Mutating a minibinder against 4a-hydroxytetrahydrobiopterin dehydratase

The target is 4a-hydroxytetrahydrobiopterin dehydratase from a Saccharomycetales yeast. Its binding site combines a helix face, the edge of a beta strand and nearby histidine-bearing loops.

Target sequence: MINKISKIPPIKLTSQQITGNLIGLRNWVCKDNNTSISKDFNFKNFEDTWSFLTKISMRSHLIGHHPTIVNTYNKVNLKLTTHDCNGLSDIDFKMAKKFDDYYKNYE

Starting 64-residue minibinder: SEEELEELKRYEDLMMMLLAPFIAYFILQEAVRRHGHHHHHRHYRATFEYPMSDGGKIKTTIEQ

Modelled complex:
Amino acid sequence: MINKISKIPPIKLTSQQITGNLIGLRNWVCKDNNTSISKDFNFKNFEDTWSFLTKISMRSHLIGHHPTIVNTYNKVNLKLTTHDCNGLSDIDFKMAKKFDDYYKNYE
Amino acid sequence: SEEELEELKRYEDLMMMLLAPFIAYFILQEAVRRHGHHHHHRHYRATFEYPMSDGGKIKTTIEQ
Repeated sequence: MINKISKIPPIKLTSQQITGNLIGLRNWVCKDNNTSISKDFNFKNFEDTWSFLTKISMRSHLIGHHPTIVNTYNKVNLKLTTHDCNGLSDIDFKMAKKFDDYYKNYE
Repeated sequence: SEEELEELKRYEDLMMMLLAPFIAYFILQEAVRRHGHHHHHRHYRATFEYPMSDGGKIKTTIEQ
């Protein structure tokens, strides 16, 4: 099913908004002078890692917003940023929260 | 049309994310094939990287 992609430019968050959003997340850290957030994920094997990456891929497609994904076997680093606003927007934190929810199944 | 091109790019991004570890695996197997009959127990590493249409990226590394 094709999802509608928003054409409204995202709004860059202020430092206070970023700090507030980080409180609701686990182990996400700001990078690149507060223009991105990043988290490392670890899995017991490749099968779990790939199933997680599949969920990440499908969510990214559904939302139309893609993280930077660095995977080495059972390790995944996800970095979220919104290139259109050269910083962080609400969608980055919405997706980070969803990715944390996915990760609960592997902890 | 522009809308059709954008939709094709969305599906290309999805497919490349899903295929990345398999592409890295095939790259690794080709490296082993080229050196395998002469270099048993060599450490091999393959990386596949694909930039997404919105600035995101997937980078997958497999070792053997």

Nothing here was measured in a lab: every structure and outcome is a computed prediction.

At the start, the binder's first helix lies against the target helix that carries Trp50, Ser57 and His61. Its second strand pairs with the target backbone from Pro67 to Asn71, and the preceding turn meets target His66 and His83. Each step mutates the reference, the best design so far, and is compared with it. Mutations carry forward only when they produce a new reference.

Step 1, D13I in the binder's helix, ranks far lower. Asp13 only grazes target His66, yet with isoleucine the binder cannot be placed reliably. Losing an exposed charge may matter, but so light a contact does not explain the drop.

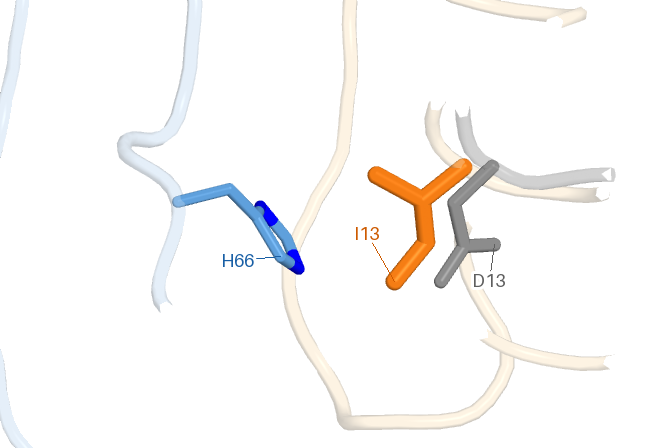
D13I beside target His66, with the old side chain gray, the new one orange and target residues blue. These views use one predicted model apiece and draw its polar contacts as dashes; the discussion ignores those that don't recur across predictions.

Step 2, R45E in the first strand, ranks higher and becomes the reference. Arg45 has no lasting contact with the target, whereas Glu45 hydrogen-bonds to target Tyr73. A carboxylate is a good acceptor for a tyrosine hydroxyl, which plausibly accounts for the gain.

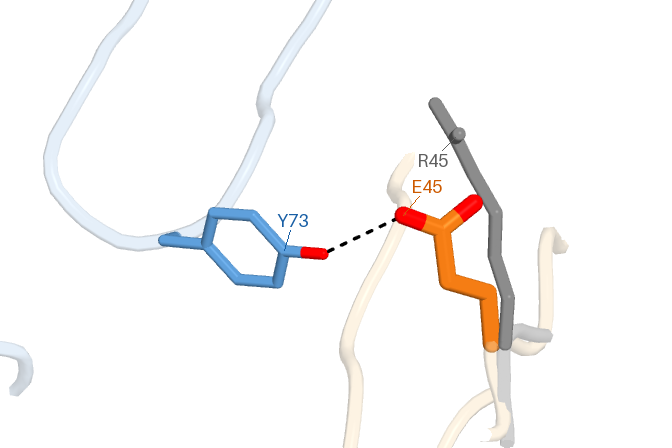
R45E with target Tyr73.

With T60N in the second strand, step 3 ranks lower. Thr60 rests against target Trp50 and Asn71, while the variant's position is uncertain. Asparagine lacks threonine's methyl group and strand-favoring branched shape, which may matter in these surroundings.

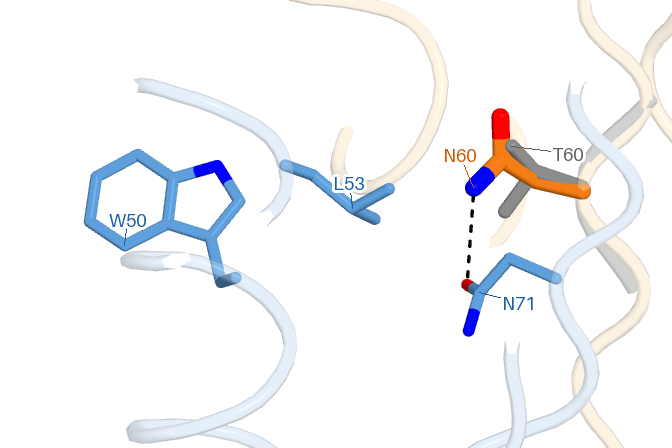
T60N with target Trp50, Leu53 and Asn71.

Step 4 makes G56A, near the start of that strand, and ranks higher, giving a new reference. Gly56 only brushes target His66, Pro67, Thr68 and His83; alanine settles against His66, its methyl probably filling a small gap. Next door, binder Lys57 gains a backbone hydrogen bond to target Thr68, giving up its packing there and its backbone bond to target Pro67.

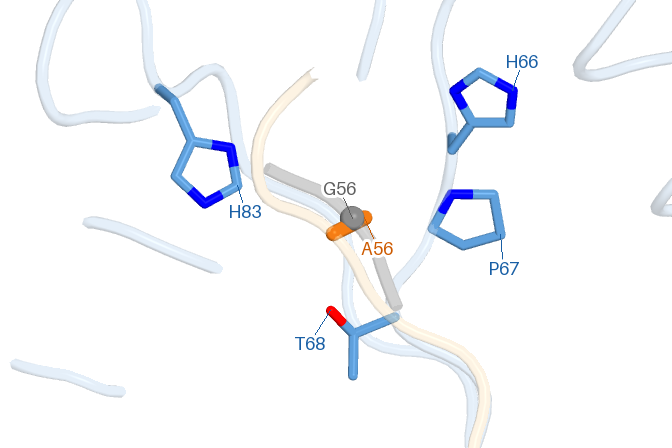
G56A among target His66, Pro67, Thr68 and His83.

I58L, further along the strand, leaves step 5 about level and is not kept. Either side chain lies against target Ile69, suggesting some freedom in hydrophobic shape. A new contact between binder Ala20 and target Trp50 brings no evident benefit.

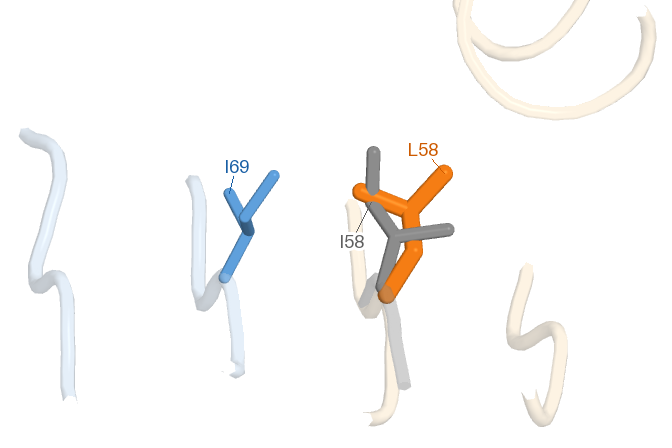
I58L with target Ile69.

Step 6 combines M52S+K57H+T60N and ranks far lower. In the reference, binder Met52 leans on target His66, Lys57 bonds through its backbone to target Thr68 and Ile69, and Thr60 now only skims target Asn71. The variant has no dependable placement, and the blame cannot be divided among its mutations.

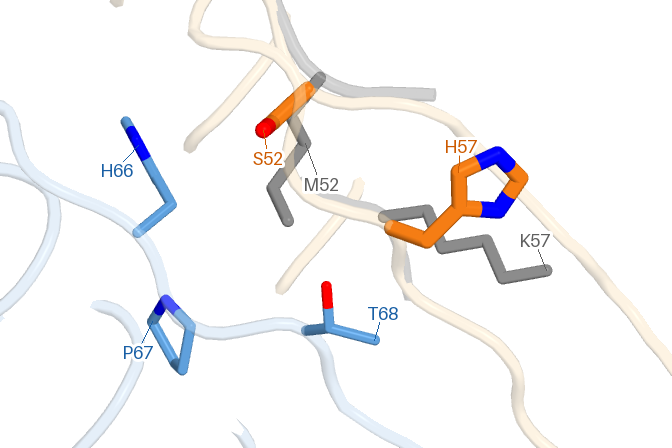
K57H and M52S with target His66, Pro67 and Thr68.

Step 7, L18D in the helix, also ranks far lower. Leu18 nestles among target Thr54, Ser57 and Met58, and with aspartate no convincing complex emerges. The likely cost is burying a charge where a hydrophobic side chain fitted between the helices.

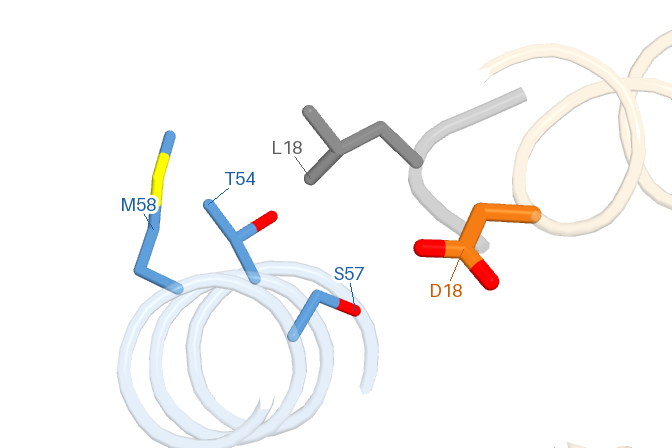
L18D, overlaid on the earlier design's pose, with target Thr54, Ser57 and Met58.

After Y44I in the first strand, step 8 ranks about the same, so the reference stands. Neither residue keeps in touch with the target, which fits the result, although binder Lys57 regains its packing against target Thr68.

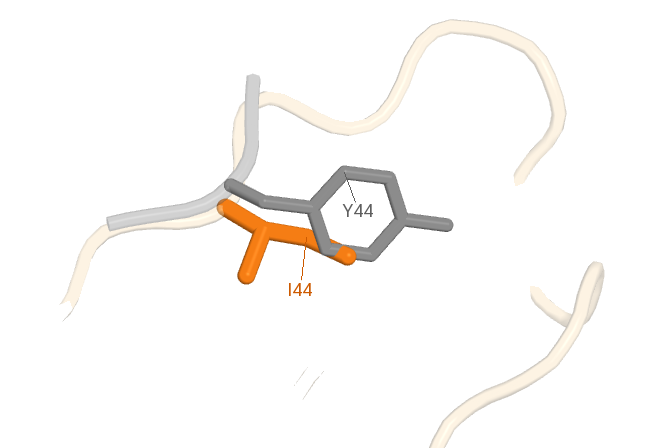
Y44I, with no target residue near enough to draw.

Step 9, E7Q+G55N+K59M, ranks far lower. In the reference, helix residue Glu7 has no persistent target contact, while the backbone of Gly55 bonds to target His83 and that of Lys59 to target Ile69 and Asn71. How the variant docks is unclear. Replacing a glycine beside the turn could strain the backbone, but that change is not isolated.

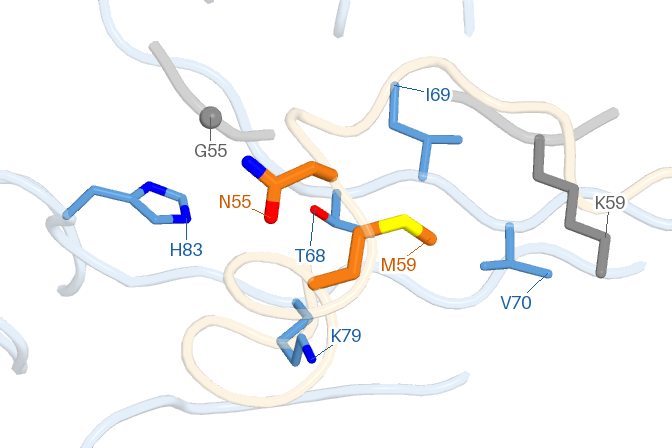
K59M and G55N, overlaid on the earlier design's pose, with target Thr68, Ile69, Val70, Lys79 and His83.

With D54N in the turn, step 10 ranks far lower. Asp54 sits against target His66 and hydrogen-bonds to its side chain and backbone. Asn54 keeps only its own backbone bond to target His83, and binder Gly55 loses its bond to that residue. Swapping an acceptor oxygen for a donor amide group may spoil the fit at His66. New bonds from binder Glu45 and Glu63 to target Tyr73 do not compensate.

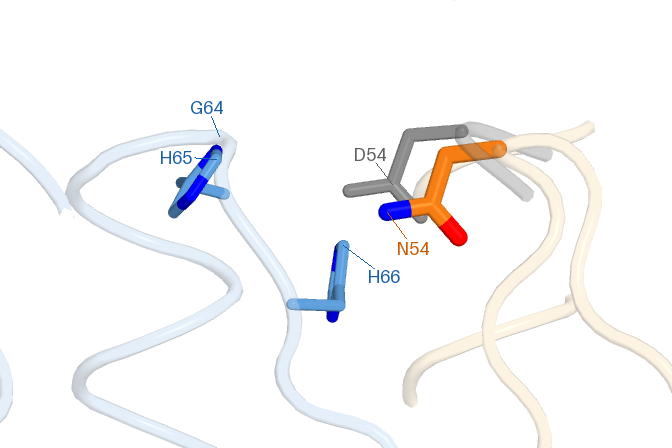
D54N with target Gly64, His65 and His66.

Step 11, F22V+D54N+G55M, likewise ranks far lower. Helix residue Phe22 has no regular target partner in the reference, whereas Asp54 and Gly55 hold the turn against target His66 and His83. The variant cannot be positioned with confidence. D54N alone causes a large drop, so the other mutations' share is unknown.

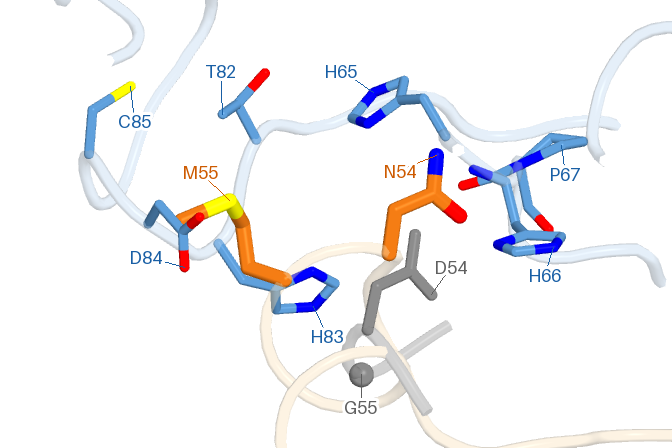
D54N and G55M, overlaid on the earlier design's pose, with target residues including His66 and His83.

Step 12 repeats T60N, now with Ala56 present, and ranks far lower. Asn60 turns a glancing contact with target Asn71 into a hydrogen bond, and binder Met17 and Lys59 gain contacts with target Ser60 and Val70, respectively. However, binder Leu14 leaves target Met58, and binder Ile58 leaves target Ile69. The new bond may come at the expense of hydrophobic packing along the strand.

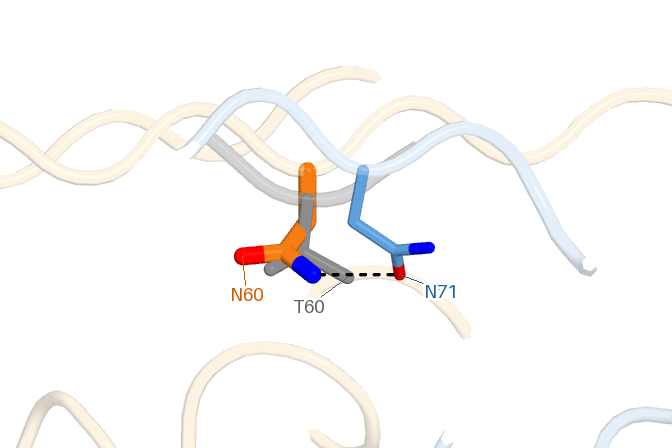
T60N with target Asn71.

Step 13, D54S, ranks about level and is not carried forward. Serine retains the packing and side-chain hydrogen bond with target His66, along with the backbone bond to target His83. The bond to the His66 backbone disappears, as does binder Gly55's bond to His83. Set beside D54N, this suggests that engaging the His66 side chain matters more than carrying a negative charge.

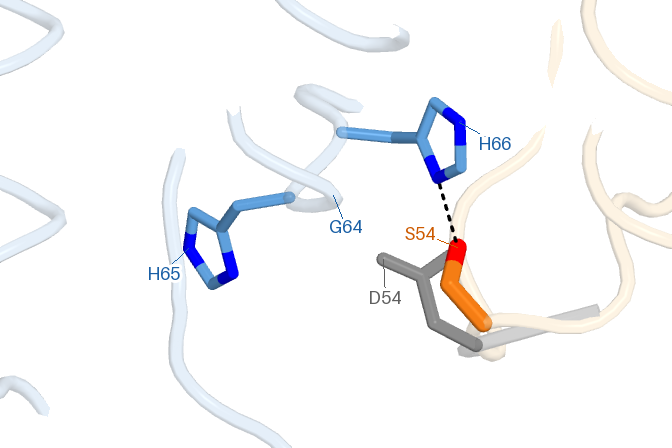
D54S with target Gly64, His65 and His66.

For P21N+F22L+D54E, step 14, the ranking is far lower. Binder Pro21 normally rests on target Phe46 and Trp50 and Asp54 holds target His66, while Phe22 has no consistent contact. No reliable arrangement is found for the variant. Polar asparagine may suit the aromatic patch poorly, or glutamate may be too long for the turn; the effects cannot be separated.

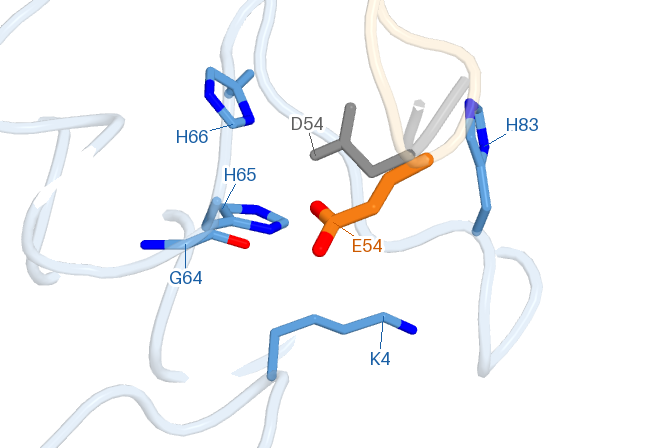
D54E with target Lys4, Gly64, His65, His66 and His83.

Step 15, I58V+T60N+I62A along the second strand, ranks higher and becomes the reference. Asn60 again bonds to target Asn71, but this time Val58 preserves the contact with target Ile69, which binder Met17 also reaches. Neither Ile62 nor Ala62 engages the target steadily. The gains at target Ser60 and Val70 and the loss at target Met58 recur from step 12, and binder Thr61 loses a backbone bond to target Tyr73. Smaller neighbors may let asparagine fit without sacrificing the Ile69 packing, though no single mutation can take the credit.

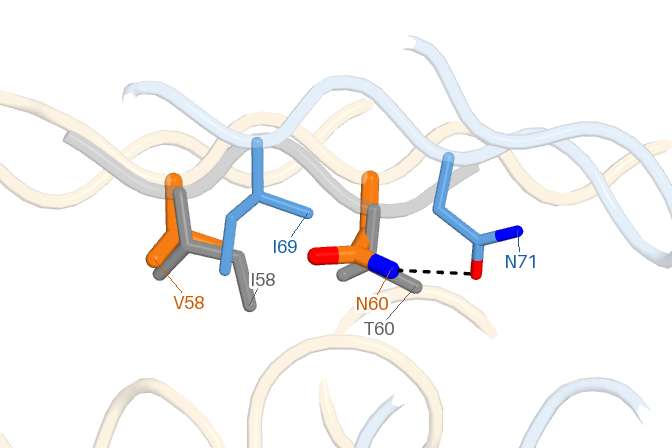
I58V and T60N with target Ile69 and Asn71.

Step 16, R10H in the helix, ranks far lower. Arg10 lies along target His61 and hydrogen-bonds to its backbone, while His10 makes only faint contact with target His61 and Gly64. Histidine is probably too short to reproduce that bond.

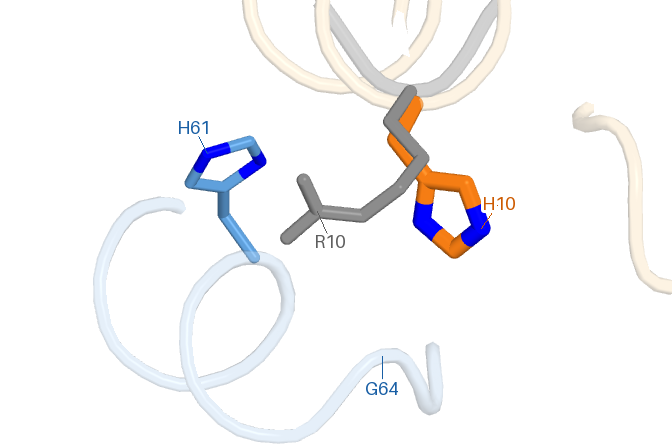
R10H with target His61 and Gly64.

The best design comes from step 15 and carries R45E+G56A+I58V+T60N+I62A. It ranks far higher than the start, with a confidently predicted interface.

Final sequence: SEEELEELKRYEDLMMMLLAPFIAYFILQEAVRRHGHHHHHRHYEATFEYPMSDGAKVKNTAEQ

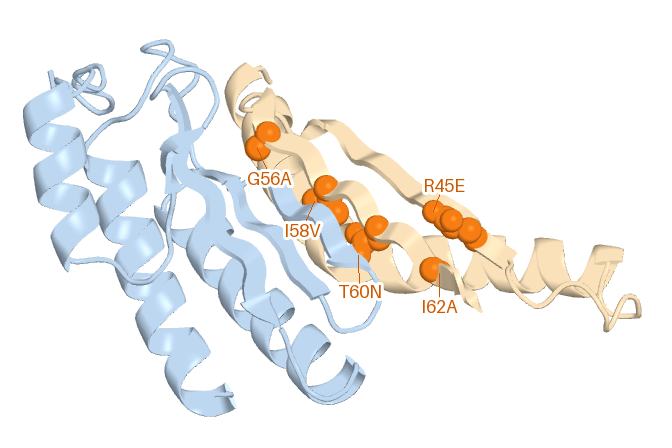
The final complex, with the target pale blue, the binder pale orange and side chains that differ from the start as orange spheres.

On the binder's helix, the predictions favor a long hydrogen-bond donor, Arg10, for the backbone of target His61, and a hydrophobic Leu18 against the target helix. Binder Tyr11, Leu14, Met17, Pro21 and Phe22 complete that face, the last two covering target Phe46 and Trp50 in the final model, though none is tested alone. Elsewhere, glutamate is preferred to arginine at binder position 45, although its bond to target Tyr73 does not persist.

Around the binder's turn, they favor aspartate or serine at 54 to bond with target His66, and alanine at 56 to pack against it. The second strand should keep its backbone pairing and an aliphatic residue at 58 against target Ile69. Binder Asn60 is favored only in company with Val58 and Ala62. The predictions argue against T60N alone, histidine at 10, isoleucine at 13, aspartate at 18 and asparagine at 54, and keeping Gly55 is prudent, though it is replaced only in combinations.